The surface this binder covers is a mostly helical patch on an anti-sigma factor antagonist from an unclassified Streptomyces. It is rich in valine and isoleucine, with a tyrosine, an asparagine and a positively charged arginine alongside. The binder is a nanobody of 125 residues. All structures and binding effects here come from computation, not measurement.

Target sequence: MTSRPSAPKRLTTASRLIGQVTVLALTGAIDHDSVGHFAQGLAAIQGPAPKRIVVDFTQVTFMDSTGINVLVSTYRALQGSDGWIRVAGAAEGVLRVIQIVGVDTVIPCYSALEQALEA

Starting nanobody: QVQLQESGGGLVQAGGSLRLSCAASGHTSSVYTYGWFRQAPGKEREFVGAINDVVGRTSYADSVKDRFTISRDNAKNTVYLEMNNLKPEDTAVYYCAALEEFSLSAPSPEQYSYWGQGTQVTVSS

The predicted pose of the binder on its target:
Amino acid sequence: MTSRPSAPKRLTTASRLIGQVTVLALTGAIDHDSVGHFAQGLAAIQGPAPKRIVVDFTQVTFMDSTGINVLVSTYRALQGSDGWIRVAGAAEGVLRVIQIVGVDTVIPCYSALEQALEA
Amino acid sequence: QVQLQESGGGLVQAGGSLRLSCAASGHTSSVYTYGWFRQAPGKEREFVGAINDVVGRTSYADSVKDRFTISRDNAKNTVYLEMNNLKPEDTAVYYCAALEEFSLSAPSPEQYSYWGQGTQVTVSS
């Protein structure tokens, strides 16, 4: 019996609920080829309004501008409600991408998941 | 579908000031950047400046830097172009444009999906 090898995913997502906040944990690289998985993870979040989302970037190794587009799109979708989106645990290189474009002025970024949850 | 309508154009003496408005309607939540362009007779459409509708950052063409200011009023879905110290070479039809993609630098007309009809600005000497 032979098993067919599957291609490794560049990005995987997992969500969990902590209190009223959904944590979406990302693992891997966010780029043109993988950003669909990021967008799908956000779109799959269920629950009553207002949605409260922490995106856990602790295991994100790289992000380009396509990831910025997903963050901004989610932020815009939550406007007009009491919901919010926050980023936690982004490494220096990824955080710099977010800061250079100024997205951190509208999507708060925290160094640790606990800080994003408690803010 | 985003609709854009410019207003506020007119005749002004050199050295004067004018404020243009761009009212946006329709699916404006999808717009990330508003741009201002202008076209003088016999010339190509030229970038004037842009504002990123998410983070509020602005950029300007060198020819208008320090004289023109772009701002927005999110509650009214309106973008403004304040033009000071106007010169005869600023005479043109001014166009508002909208871009549904996040970008901090969008100086090319080809980047923009939606355009207004334009408003005439004439600067007399």

Residues are numbered sequentially along each chain, without an antibody numbering scheme. In the starting model, the binder's CDR1 loop gathers around target R76: S29 and V31 make backbone hydrogen bonds to it, and Y32 lies against it and target V72. In CDR2, D53 forms a salt bridge with R76, V54 and V55 meet mostly nonpolar target surface, and R57 hydrogen-bonds to the backbone of target I100. CDR3 brings F102 and L104 against a cluster of aliphatic target side chains.

Each round edits the reference, the best design so far, and is compared with it. Edits always name binder residues.

## Round 1: V54->I

V54->I in CDR2 has a neutral influence on predicted binding. Valine rests against target V72 and Y75, while isoleucine keeps only V72. The extra carbon finds no new partner, and the similar branched, nonpolar side chain seems to serve about as well. The reference is unchanged.

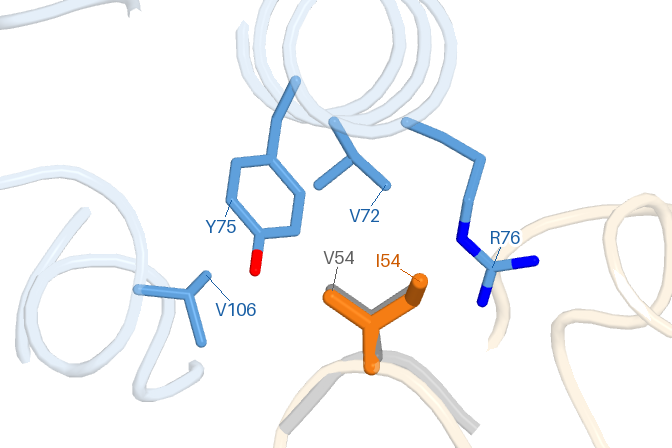
V54->I near target V72, Y75, R76 and V106, with the old side chain gray, the new one orange and target residues blue. Each close-up shows one of several predicted models, with close polar atoms joined by dashes; the discussion ignores those that don't recur across predictions.

## Round 2: T28->S + F102->K + L104->Y

The predicted effect of T28->S + F102->K + L104->Y is strongly detrimental. In the reference, T28 only grazes target R76, F102 nestles among target I68, V72, V101 and V103, and L104 leans on V101. The variant cannot be placed reliably, so its contacts are unknown. Burying a charged lysine in that oily cluster is a plausible cause, but the edits are not separated. All are dropped.

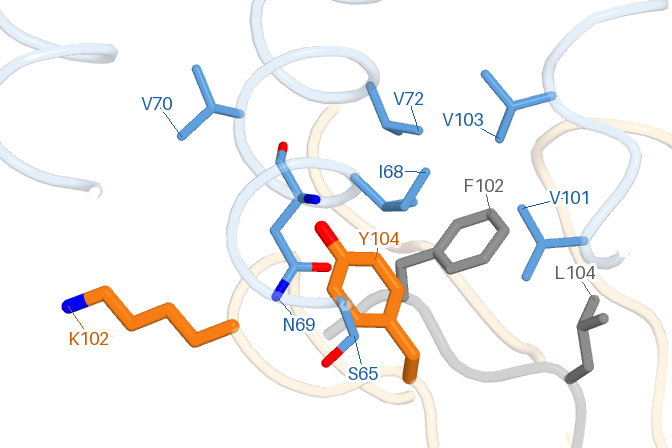
F102->K and L104->Y laid onto the earlier design's pose, near target I68, N69, V72, V101 and V103.

## Round 3: F102->I

With F102->I in place, predicted binding is weaker than for the reference, and the binding geometry becomes uncertain. Isoleucine is still hydrophobic, but it is shorter and branches near the backbone. It probably cannot span target I68, V72, V101 and V103 as the flat ring does. Phenylalanine stays.

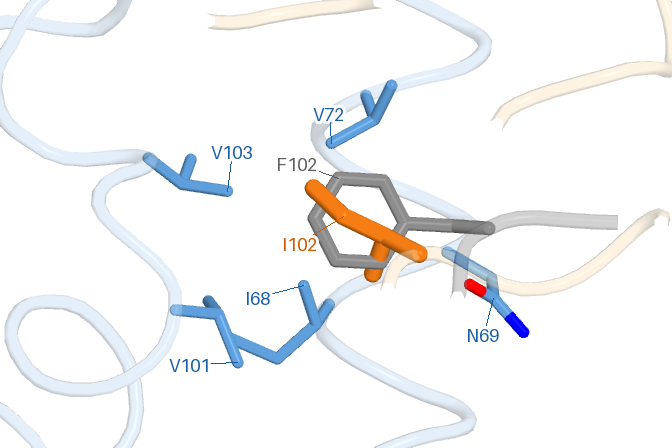
F102->I beside target I68, N69, V72, V101 and V103.

## Round 4: F102->Y

The F102->Y variant is predicted to bind more strongly. Tyrosine keeps the ring's contacts with target I68, V72, V101 and V103. It adds a backbone hydrogen bond with target N69 and a bond to the backbone of target V101, presumably through its hydroxyl. These appear to outweigh losses in CDR2, where V55 leaves target G102 and R57 releases target I100. This design becomes the reference.

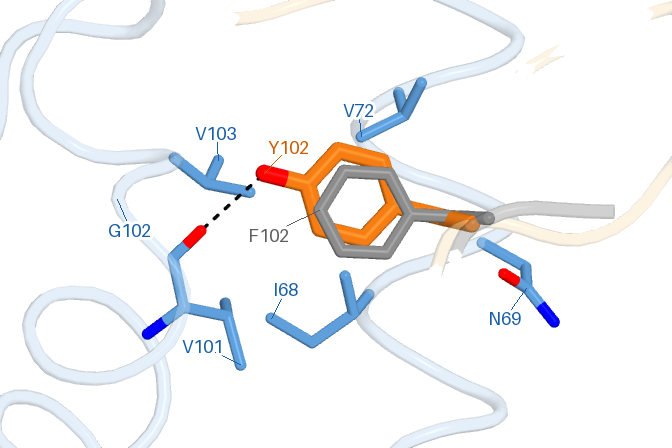
F102->Y among target I68, N69, V72, V101, G102 and V103.

## Round 5: V31->D

Next comes V31->D in CDR1, and predicted binding worsens sharply. V31 bonds to target R76 through its backbone, whereas the variant has no dependable pose. An acid near an arginine sounds attractive, but binder D53 already pairs with R76, and another carboxylate may shed water without finding a partner. Valine is retained.

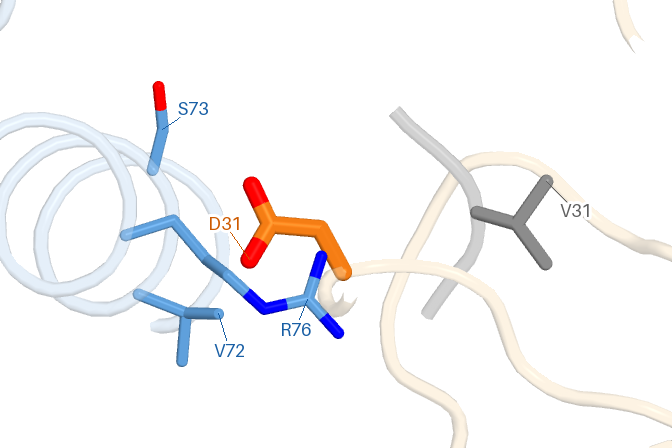
V31->D laid onto the earlier design's pose, near target V72, S73 and R76.

## Round 6: S29->Y

S29->Y in CDR1 disfavors binding in the prediction. Serine's backbone hydrogen bond to target R76 gives way to a glancing contact. Binder V31 also loses its bond to R76, and Y32 comes away from both R76 and target V72. In return, V31 reaches V72 and R57 regains target I100. The bulky ring seems to shift the loop at a net cost, so the edit is discarded.

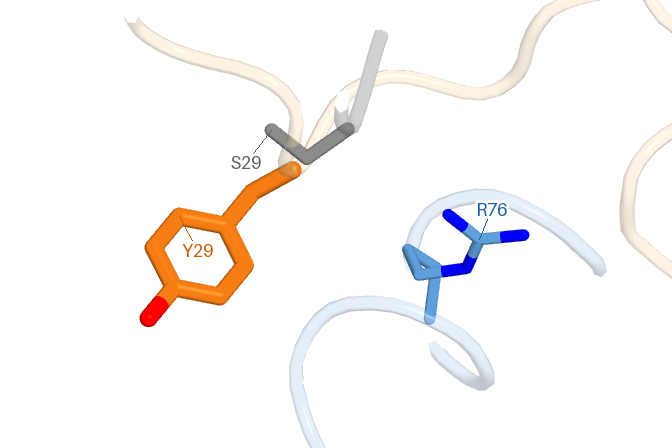
S29->Y beside target R76.

## Round 7: V54->P

The effect of V54->P is predicted to be detrimental. Proline keeps target V72 and Y75 and adds R76, while binder V55 gains target G102 and V103 and R57 bonds to target I100. These added contacts do not explain the decline. Proline's rigid backbone and missing amide hydrogen may strain the loop. V54 remains.

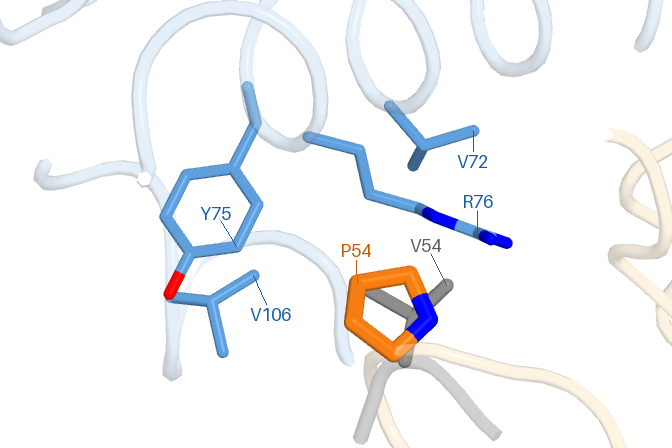
V54->P near target V72, Y75, R76 and V106.

## Round 8: E101->T

With E101->T in CDR3, modelled binding is about the same as for the reference. The glutamate merely brushes target N69, and threonine has no lasting contact, so the charge apparently contributes little. The edit is not carried forward.

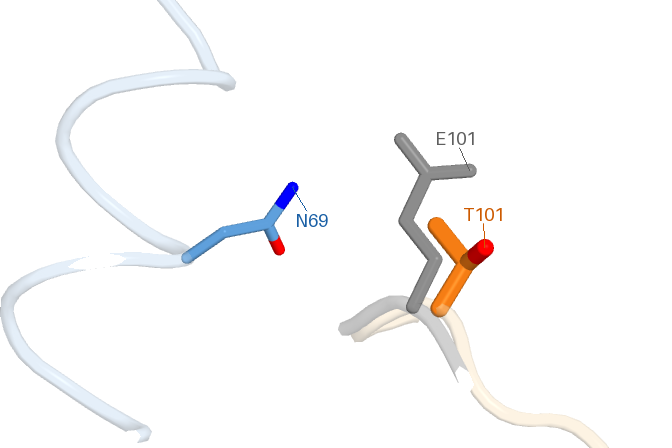
E101->T near target N69.

## Round 9: S29->N + D53->N + V54->L

The S29->N + D53->N + V54->L variant is expected to bind much less strongly. In the reference, S29 and D53 both hold target R76, and V54 sits against target V72 and Y75. No trustworthy arrangement emerges for the variant. Neutral asparagine cannot form the salt bridge, which makes D53->N a natural suspect, though the other edits may share the blame. The reference stands.

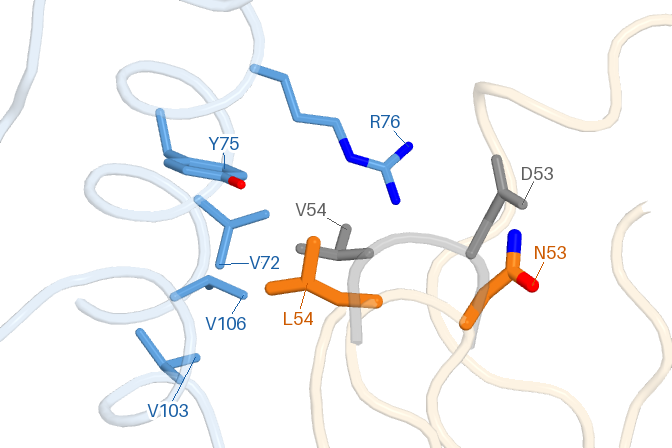
V54->L and D53->N near target V72, Y75, R76, V103 and V106.

## Round 10: V55->I

Here the edit is V55->I in CDR2, and predicted binding improves. In the current reference, V55 touches target V106. Isoleucine keeps that contact and reaches target G102 too. Glycine has no side chain, so it plausibly leaves room for the extra carbon to fill. I55 joins the reference.

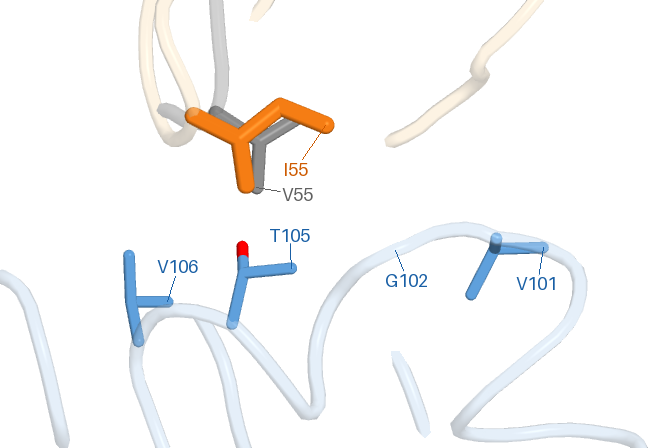
V55->I near target V101, G102, T105 and V106.

## Round 11: S105->F

S105->F in CDR3 favors binding in the model. Neither serine nor phenylalanine makes a steady contact with the target, so contacts cannot account for the gain. The ring might help support the loop that carries Y102 and L104, but that is conjecture. F105 is carried forward.

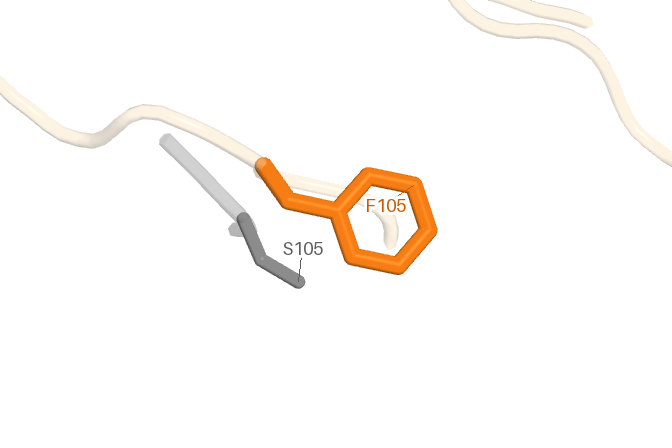
S105->F, with no target residue close enough to be drawn.

## Round 12: Y102->H

The predicted effect of Y102->H is severely detrimental, and the binder no longer settles convincingly on the target. Tyrosine covers target I68, V72, V101 and V103 and hydrogen-bonds with N69 and V101. Histidine is aromatic too, but smaller and more polar, and probably suits this cluster less well than either six-membered ring. Y102 is kept.

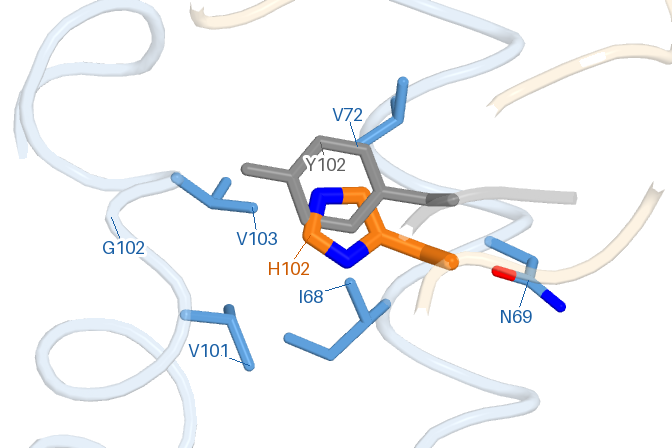
Y102->H among target I68, N69, V72, V101, G102 and V103.

## Round 13: T28->I

With T28->I in CDR1, binding is expected to match the reference. Both side chains only skim target R76, so the added hydrophobicity likely has little to work with. Threonine stays.

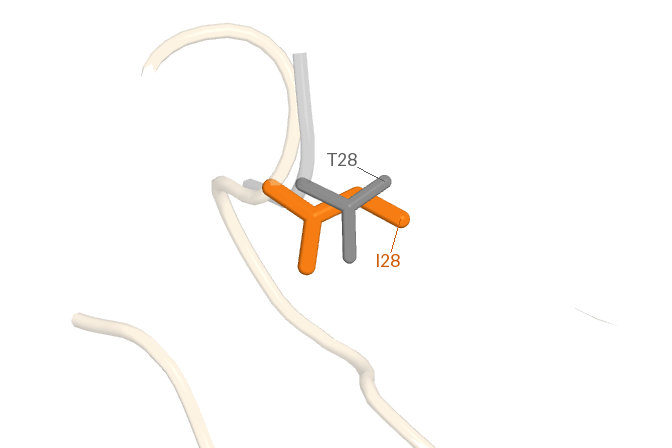
T28->I, with no target residue close enough to be drawn.

## Round 14: V31->I + Y32->L + E100->V

The V31->I + Y32->L + E100->V variant is predicted to bind more strongly. I31 keeps the backbone hydrogen bond to target R76, L32 takes over tyrosine's contacts with target V72 and R76, and binder position 100 in CDR3 has no steady target contact before or after.

Elsewhere, S29 loses its bond to R76, I55 leaves target G102, and the binder's framework R72 comes near the like charge of target R76. The contacts therefore do not explain the improvement, and no single edit can be credited. All three enter the reference.

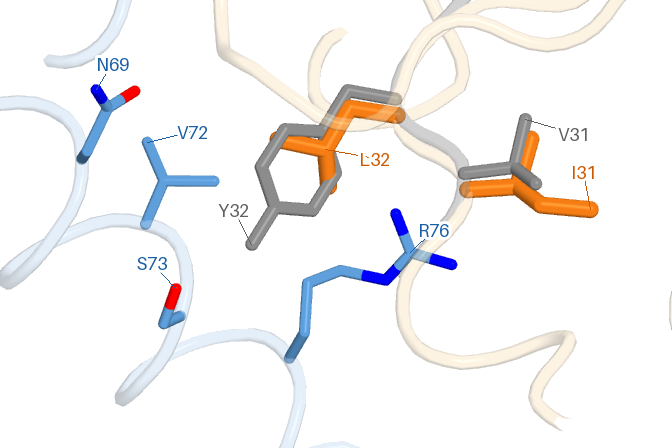
Y32->L and V31->I near target N69, V72, S73 and R76.

## Round 15: I55->L

This round tests I55->L, and predicted binding worsens greatly. I55 rests on target V106, but the leucine variant cannot be positioned with any certainty. The two are isomers, which points to shape: isoleucine and valine both branch at the first side-chain carbon, and leucine branches one further out. I55 remains.

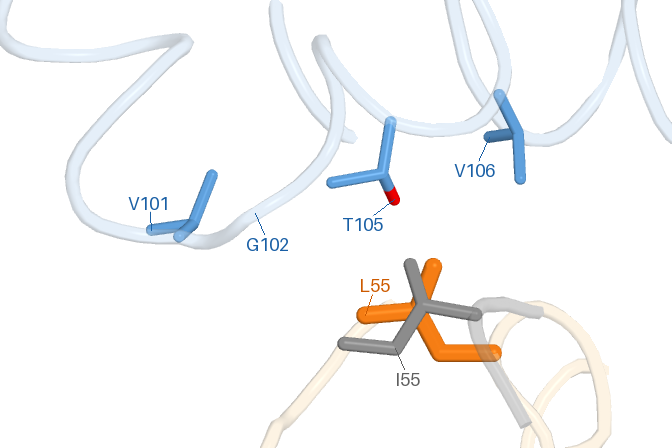
I55->L near target V101, G102, T105 and V106.

## Round 16: I31->V + I55->V + S108->T

I31->V + I55->V + S108->T strongly disfavors predicted binding. In the reference, I31 bonds to target R76, I55 meets target V106, and S108 in CDR3 has no persistent target contact. The variant's pose is unresolved. Undoing the gain of round 10 may contribute, but earlier designs accommodated both valines, so the size of the drop is unexplained. None of these edits is kept.

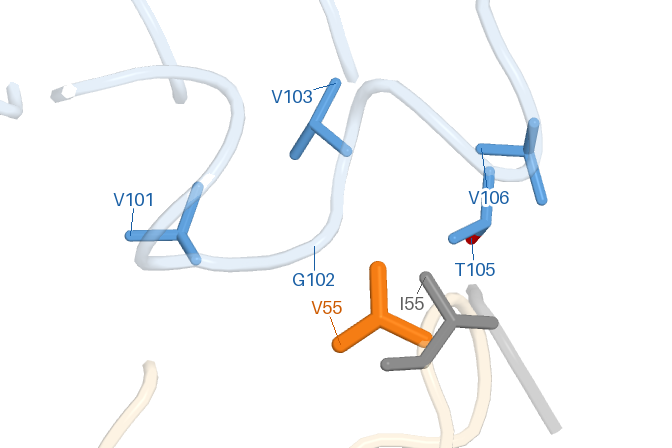
I55->V near target V101, G102, V103, T105 and V106.

## Round 17: I31->L

The effect of I31->L on modelled binding is detrimental. The backbone hydrogen bond to target R76 survives, so the contacts offer no explanation. Branching next to the backbone, which leucine lacks, may help hold CDR1 in shape. The reference keeps I31.

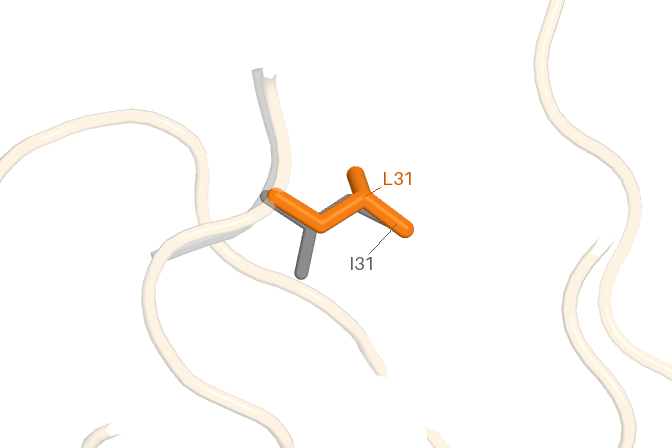
I31->L, with no target residue close enough to be drawn.

## Round 18: I31->V

With I31->V in place, predicted binding is about the same as for the reference. Valine preserves both the bond to target R76 and the early branch. This suggests that round 14's gain owes more to Y32->L, E100->V or the combination, and that I31->V alone does not account for round 16. The reference is unchanged.

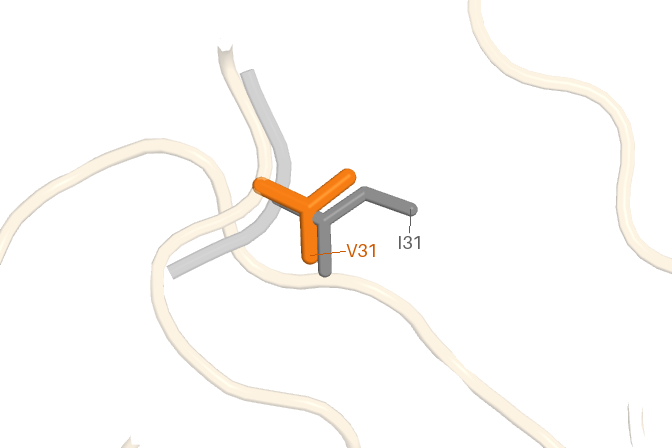
I31->V, with no target residue close enough to be drawn.

## The final design

The best design is the one from round 14, carrying V31->I + Y32->L + V55->I + E100->V + F102->Y + S105->F. It is predicted to bind far better than the start, with a confidently modelled interface.

Final nanobody: QVQLQESGGGLVQAGGSLRLSCAASGHTSSILTYGWFRQAPGKEREFVGAINDVIGRTSYADSVKDRFTISRDNAKNTVYLEMNNLKPEDTAVYYCAALVEYSLFAPSPEQYSYWGQGTQVTVSS

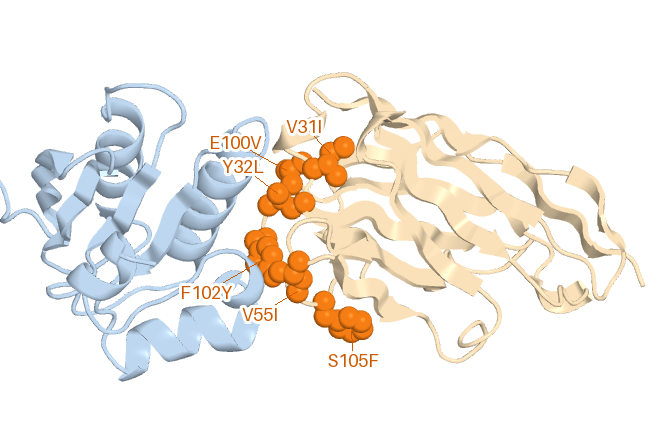
The whole final complex, with the target pale blue, the binder pale orange and side chains that differ from the start as orange spheres.

## What this target wants

The predictions favor a large aromatic ring at binder position 102, covering target I68, V72, V101 and V103, with L104 alongside. Tyrosine does best of those tried, adding hydrogen bonds with N69 and V101.

Around target R76, the favored design has a salt bridge from D53, nonpolar contact from L32, and a backbone hydrogen bond from position 31, where valine or isoleucine serves. CDR2 likewise does well with nonpolar side chains that branch early: valine or isoleucine at 54, by target V72, and isoleucine at 55, against target V106. F105 is predicted to help without a steady target contact, while binder positions 28 and 101 tolerate the swaps tried there alone.

The predictions argue against isoleucine or histidine at binder position 102, aspartate at 31, leucine at 31 or 55, proline at 54 and tyrosine at 29. Lysine at 102 and loss of the D53 charge also look risky, though each is seen only together with other edits.